Scientist: The target is a bacterial protein, Transcriptional regulator TetR C-terminal Firmicutes type domain-containing protein: MIEQFRNQELAQLHSRMNYDDILKFFAGMIEFMIREKILKKGNPELMAAQLALPVTAWINLCDREPSREEEAMGLIEKHVKQFFEIYKR

The starting nanobody, numbered sequentially like the target, is: QVQLVESGGGSVQAGGSLRLSCVASGDTYLALGLGWFRQAPGKEREGVAALDAFYNATYYADSVKGRFTVSLDNAKNTVYLQMNSLKPEDTALYYCAAGLIILRSRFRASAYKYWGQGTQVTVSA

The two are predicted to dock like this:
Amino acid sequence: MIEQFRNQELAQLHSRMNYDDILKFFAGMIEFMIREKILKKGNPELMAAQLALPVTAWINLCDREPSREEEAMGLIEKHVKQFFEIYKR
Amino acid sequence: QVQLVESGGGSVQAGGSLRLSCVASGDTYLALGLGWFRQAPGKEREGVAALDAFYNATYYADSVKGRFTVSLDNAKNTVYLQMNSLKPEDTALYYCAAGLIILRSRFRASAYKYWGQGTQVTVSA
């Protein structure tokens, strides 16, 4: 949950990959942006998955192989930029 | 391009409180890592608090833990720093900073691509 402030460090250790919370957050953001005509029309839940799930995969790569953090961060940046270039109205 | 504008600085006596605001504009989807830094005269800039909006996690420097709280209002693209129980050593120019994702480098200035101009906080004894 975005507002889980008391257990944040435990959530980081055990729940980095809470897909439902991450996807709900991004789907809400995307739905708002579609309504405001910032993004093209589409399925906000599928667009959220397309945006967020690769990011989680690259973050997991960093956790398993810390020496690859710079590589993963570069891929995340390129991915996020490309996502919004594709979907911007 | 992300632009950051801080506000809320000022003068307060020790033990007092201030709330800093940082309004983000532009391509705010590039700003999922948010941080507050401070620099006192003659000292190096140091990270104070950070928020990872991707994982909804907050982090604090030991010197402010329990006194400062960072939070995000997504609807207003505004990050806040609530500063309580202020001490003279908290006197500094406070900067809002943003990067895409901050992970392990959350208190390193090099992890943040975008910076505000700063807002002065002065705490008198």

Colleague: Every structure and change in binding here is computed, not measured.

Scientist: Could A111→Y, in the binder's CDR3, boost predicted binding?

Colleague: Yes, the predicted gain is large, and this mutant becomes the current lead. Alanine makes no lasting contact, whereas tyrosine lies against the target's E69 and M73 and hydrogen-bonds to E69. The ring probably covers surface that a methyl group cannot reach, though neighboring contacts also rearrange.

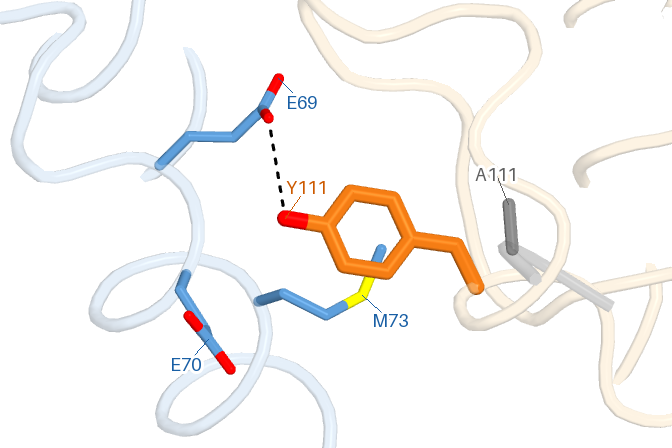
A111→Y beside target E69, E70 and M73, with the old side chain gray, the new one orange and target residues blue. Only one of the repeated predictions is pictured each time, with dashes for its possible hydrogen bonds; only those that persist from model to model count as bonds in the text.

Scientist: Imagine the current lead with only I101→Y, also in CDR3. How would its affinity compare?

Colleague: It is predicted to be far lower. Isoleucine touches the target's I59, M73 and I76, while tyrosine keeps only I59. This nonpolar patch seems to suit a compact, branched side chain better than a broad ring.

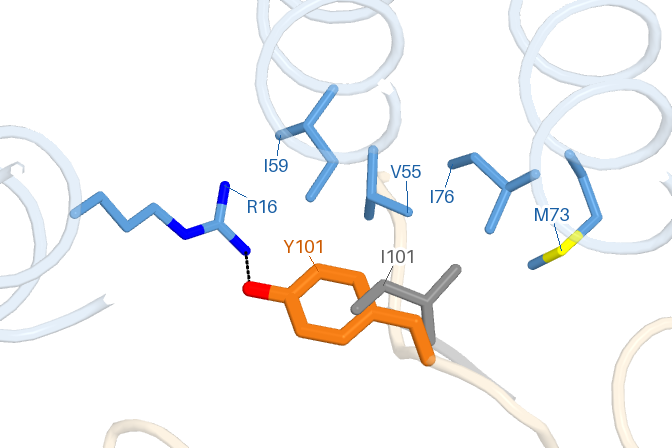
I101→Y with target I59, M73 and I76.

Scientist: If Y55→R in CDR2 and R108→K in CDR3 were the only differences, would binding stay the same?

Colleague: No, it is predicted to increase, and both enter the current lead. Tyrosine 55 touches the target's I22 and I59. Arginine lies along M17 and I59 and forms a salt bridge with D63. At binder position 108, the salt bridge moves from target E69 to E70. Both side chains suit this acidic region, but neither can be credited alone.

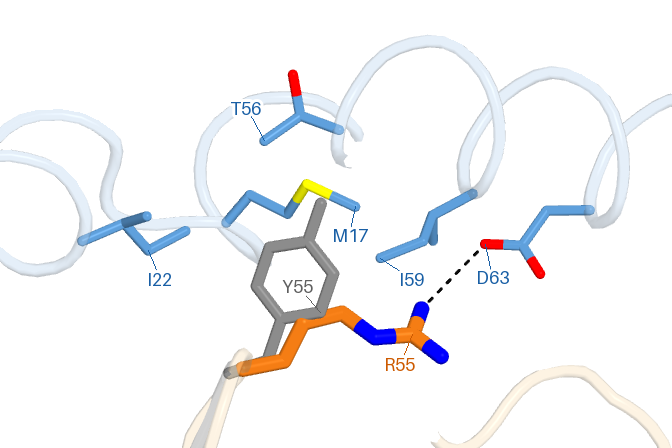
Y55→R with target M17, I22, I59 and D63.

Scientist: Does F54→N, in CDR2, make the modelled binder stickier?

Colleague: No, it is predicted to be far less sticky. Phenylalanine nestles among the target's I22, F26, A52, V55, T56 and I59, and asparagine reaches only F26. A small polar amide presumably leaves this largely hydrophobic pocket underfilled.

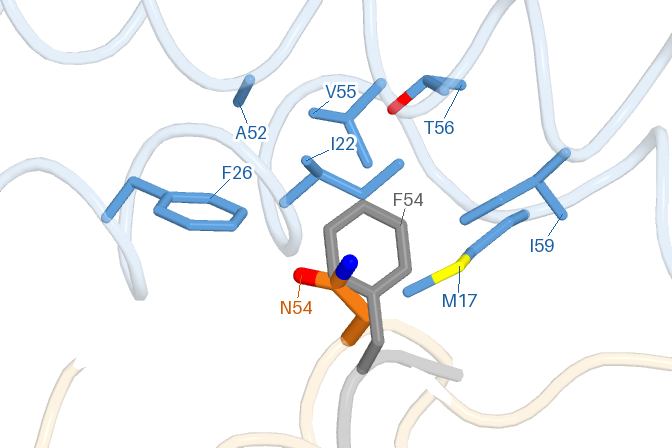
F54→N with target I22, F26, A52, V55, T56 and I59.

Scientist: Could R104→L, in CDR3, strengthen predicted binding?

Colleague: No, computed binding stays about level, so arginine remains. Both residues rest on the target's C62 and P66 and hydrogen-bond to E69 through the backbone, which suggests the charge is dispensable. The binder's Y111 loses its hydrogen bond to E69 at no evident cost.

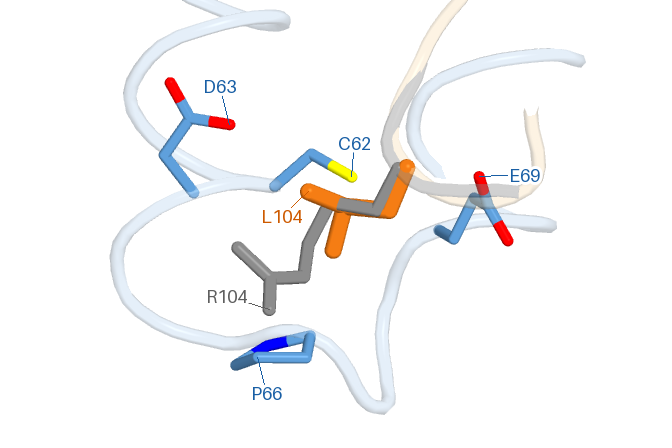
R104→L with target C62, P66 and E69.

Scientist: Picture a mutant differing only by Y111→F. How does its affinity compare?

Colleague: It is predicted to be comparable, and the current lead keeps tyrosine. Phenylalanine gives up the hydrogen bonds to the target's E69 and E70 but still lies against both and M73. The ring therefore appears to matter more than the hydroxyl.

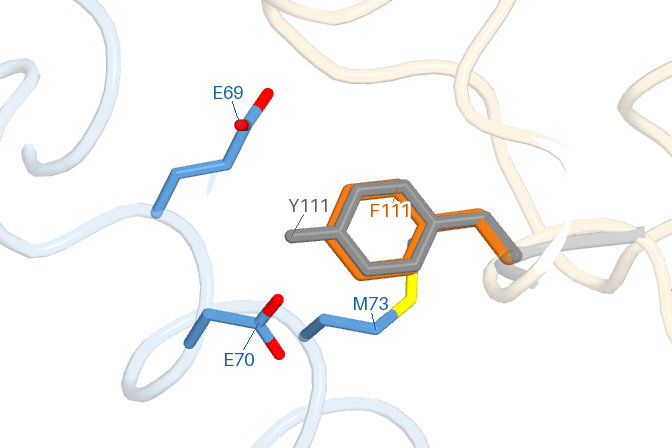
Y111→F with target E69, E70 and M73.

Scientist: With CDR3's L103→F as the sole substitution, would binding be unchanged?

Colleague: No, it is expected to decrease. Phenylalanine retains leucine's contacts with the target's I59, C62, E69, A72 and M73, and adds I76, so these contacts don't explain the drop. The binder's Y29 and L100 change partners, perhaps because the extra bulk disturbs the fit.

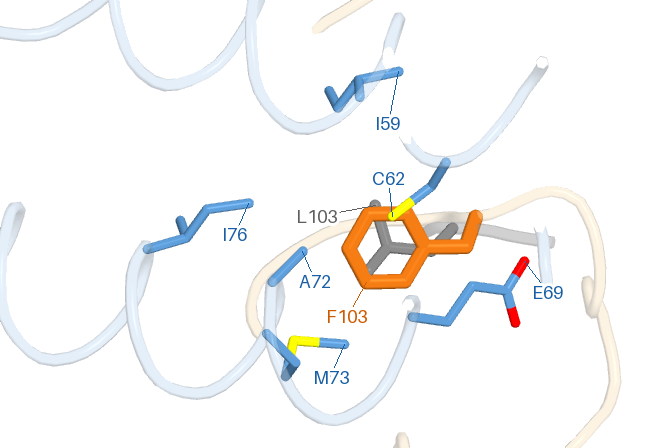
L103→F with target I59, C62, A72, M73 and I76.

Scientist: Does I101→F make it stickier in the model?

Colleague: No, predicted binding is far weaker. The ring keeps the target's I76 and reaches V55 but loses I59 and M73, while the binder's F54 and L103 also shed contacts. Tyrosine fares similarly here, which points to shape as the problem, more than the hydroxyl.

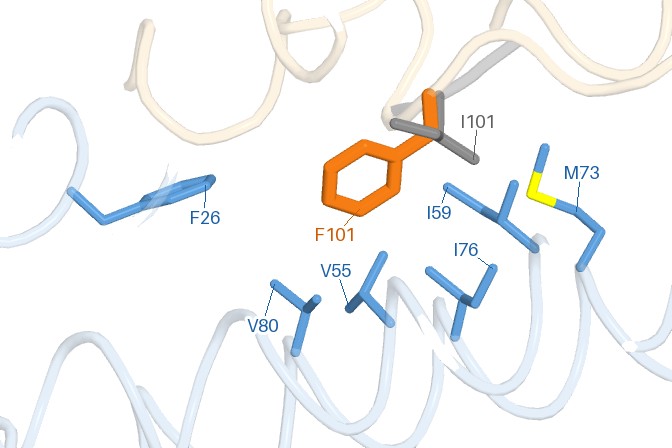
I101→F with target V55, I59, M73 and I76.

Scientist: Could L103→D improve predicted binding?

Colleague: No, the computed loss is large. Aspartate holds none of leucine's contacts, and the binder shifts on the target. A carboxylate is probably costly to bury among nonpolar side chains, especially near the target's negatively charged E69.

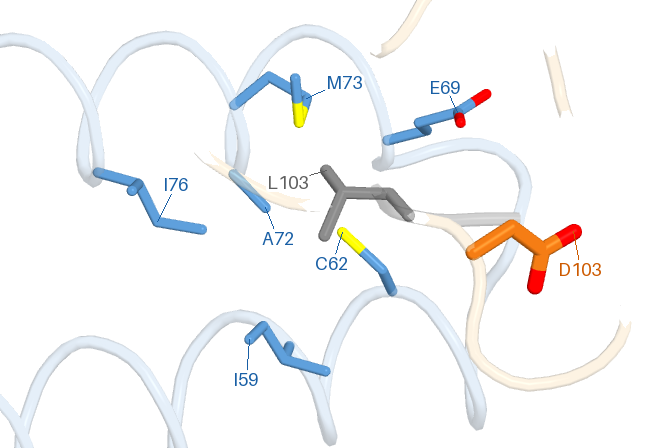
L103→D with target I59, C62, E69, A72 and M73.

Scientist: Suppose only F54→W separates a mutant from the current lead. How would affinity compare?

Colleague: It is predicted to be lower. Tryptophan still touches the target's F26, A52, V55 and I59 but loses I22 and T56. The larger ring system apparently sits less snugly than phenylalanine, although it fares better than asparagine.

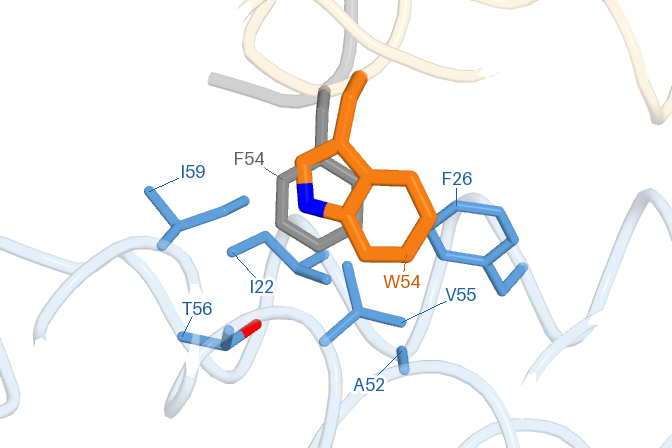
F54→W with target I22, F26, A52, V55, T56 and I59.

Scientist: If R55→Y and Y111→A were made together, would binding remain the same?

Colleague: No, it is predicted to fall sharply. Tyrosine 55 returns to the target's I22 and forfeits the D63 salt bridge, while alanine 111 loses all the ring's contacts. The binder's I101 also parts from target I59 and I76. The two effects can't be separated, but K108 alone evidently doesn't preserve the earlier gains.

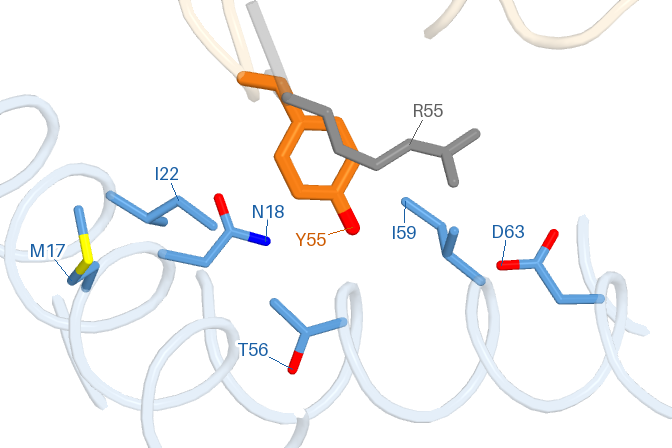
R55→Y with target M17, I22, I59 and D63.

Scientist: Does S105→R, in CDR3, make the modelled interface stickier?

Colleague: No, it is expected to be less sticky. Serine hydrogen-bonds to the target's E69 through both backbone and side chain. Arginine makes no stable contact despite its complementary charge, and the binder's R55 loses its salt bridge to target D63. Serine's small size may let the loop sit close.

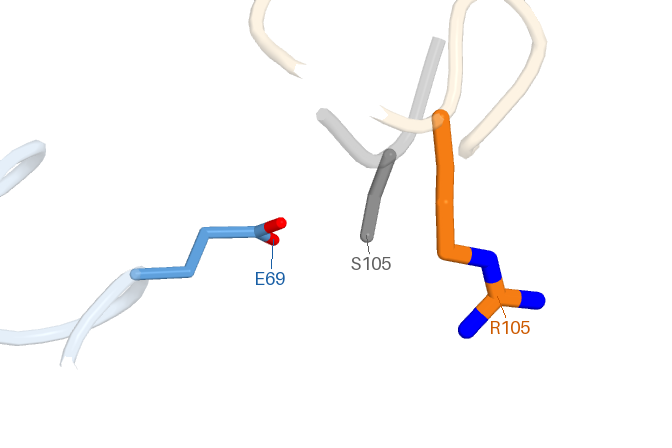
S105→R with target E69.

Scientist: Could L32→M, in CDR1, raise predicted affinity?

Colleague: No, computed binding is about the same, so leucine stays. Methionine keeps the contact with the target's F26 and adds F25. Either nonpolar side chain seems adequate against these aromatic rings.

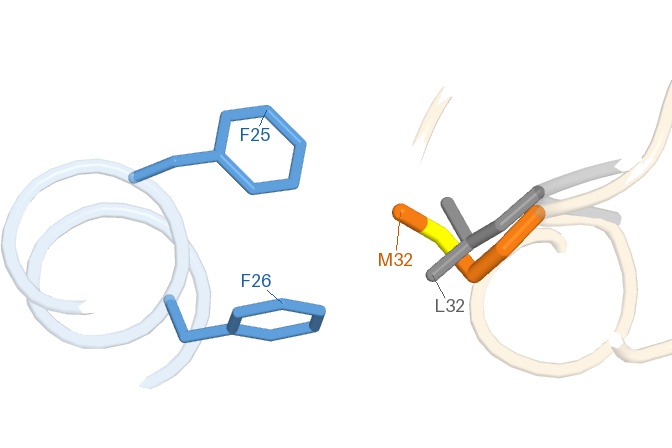
L32→M with target F25 and F26.

Scientist: Imagine the current lead with just A53→R, in CDR2. How would its affinity compare?

Colleague: It is predicted to be higher, and this mutant becomes the current lead. Alanine has no persistent contact, and arginine only grazes the target's F25, while the binder's R55 and L103 both lose target I59. The contacts don't account for this gain.

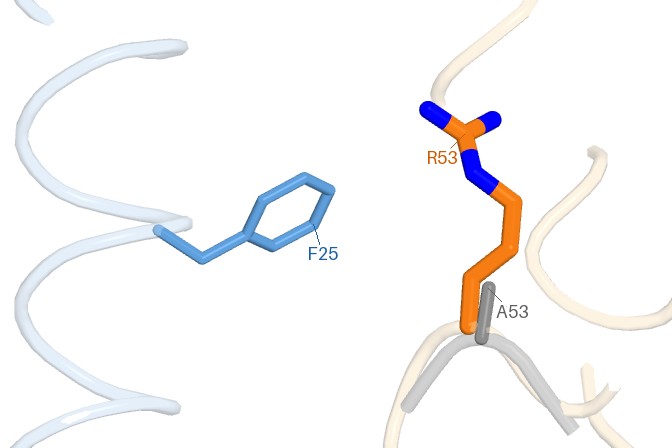
A53→R with target F25.

Scientist: With Y29→F in CDR1 and F54→L together, would binding hold steady?

Colleague: No, it is predicted to decrease. At binder position 29, either ring touches the target's M29, M33 and F84. Leucine 54 keeps only I22 and F26 of the pocket, and a new salt bridge links binder K113 to target E77. Poorer pocket filling is the likelier cause, though neither substitution is isolated.

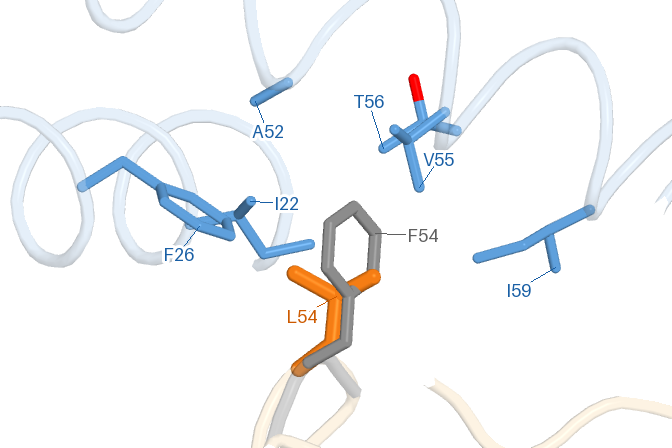
F54→L with target I22, F26, A52, V55, T56 and I59.

Scientist: Does L103→V make it stickier in the predictions?

Colleague: No, it is modelled as less sticky. Valine keeps the target's C62, E69 and M73 but no longer reaches A72. Since phenylalanine and aspartate also lose ground, this site seems to need both leucine's size and its nonpolar character.

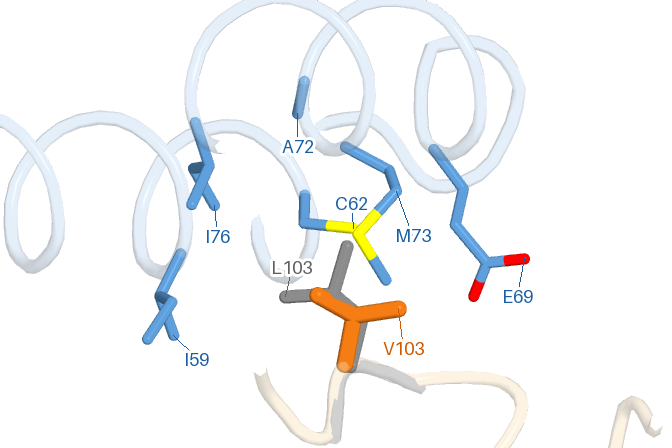
L103→V with target C62, E69, A72 and M73.

Scientist: Which design comes out best overall?

Colleague: The one carrying A53→R, Y55→R, R108→K and A111→Y. It has a confidently modelled interface and is predicted to bind far better than the start: QVQLVESGGGSVQAGGSLRLSCVASGDTYLALGLGWFRQAPGKEREGVAALDRFRNATYYADSVKGRFTVSLDNAKNTVYLQMNSLKPEDTALYYCAAGLIILRSRFKASYYKYWGQGTQVTVSA

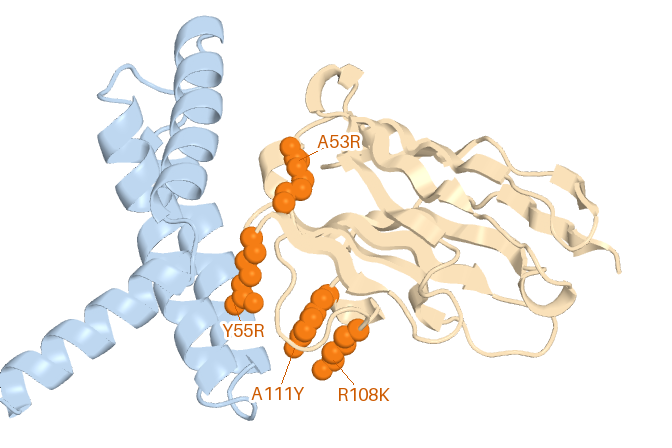
The final complex, with the target pale blue, the binder pale orange and side chains that differ from the start as orange spheres.

Scientist: What does this target want from a binder?

Colleague: The predictions favor closely fitted nonpolar side chains on its helices. That means phenylalanine at binder position 54 for the pocket around target F26, V55 and I59, isoleucine at 101 against I59, M73 and I76, and leucine at 103 against C62, A72 and M73. Position 111 needs an aromatic ring over target E69 and M73, with the hydroxyl optional.

On the acidic surface, they favor the binder's S105 hydrogen-bonding to target E69, and the binder's R55 and K108, taken together, pairing with target D63 and E70. Arginine at 53 is favored for unclear reasons, while 32 tolerates methionine and 104 leucine.

They disfavor aromatic rings at 101 or 103, a shorter or acidic side chain at 103, a small polar or oversized one at 54, and arginine at 105. Extra bulk or an opposite charge seems useful only where it fits.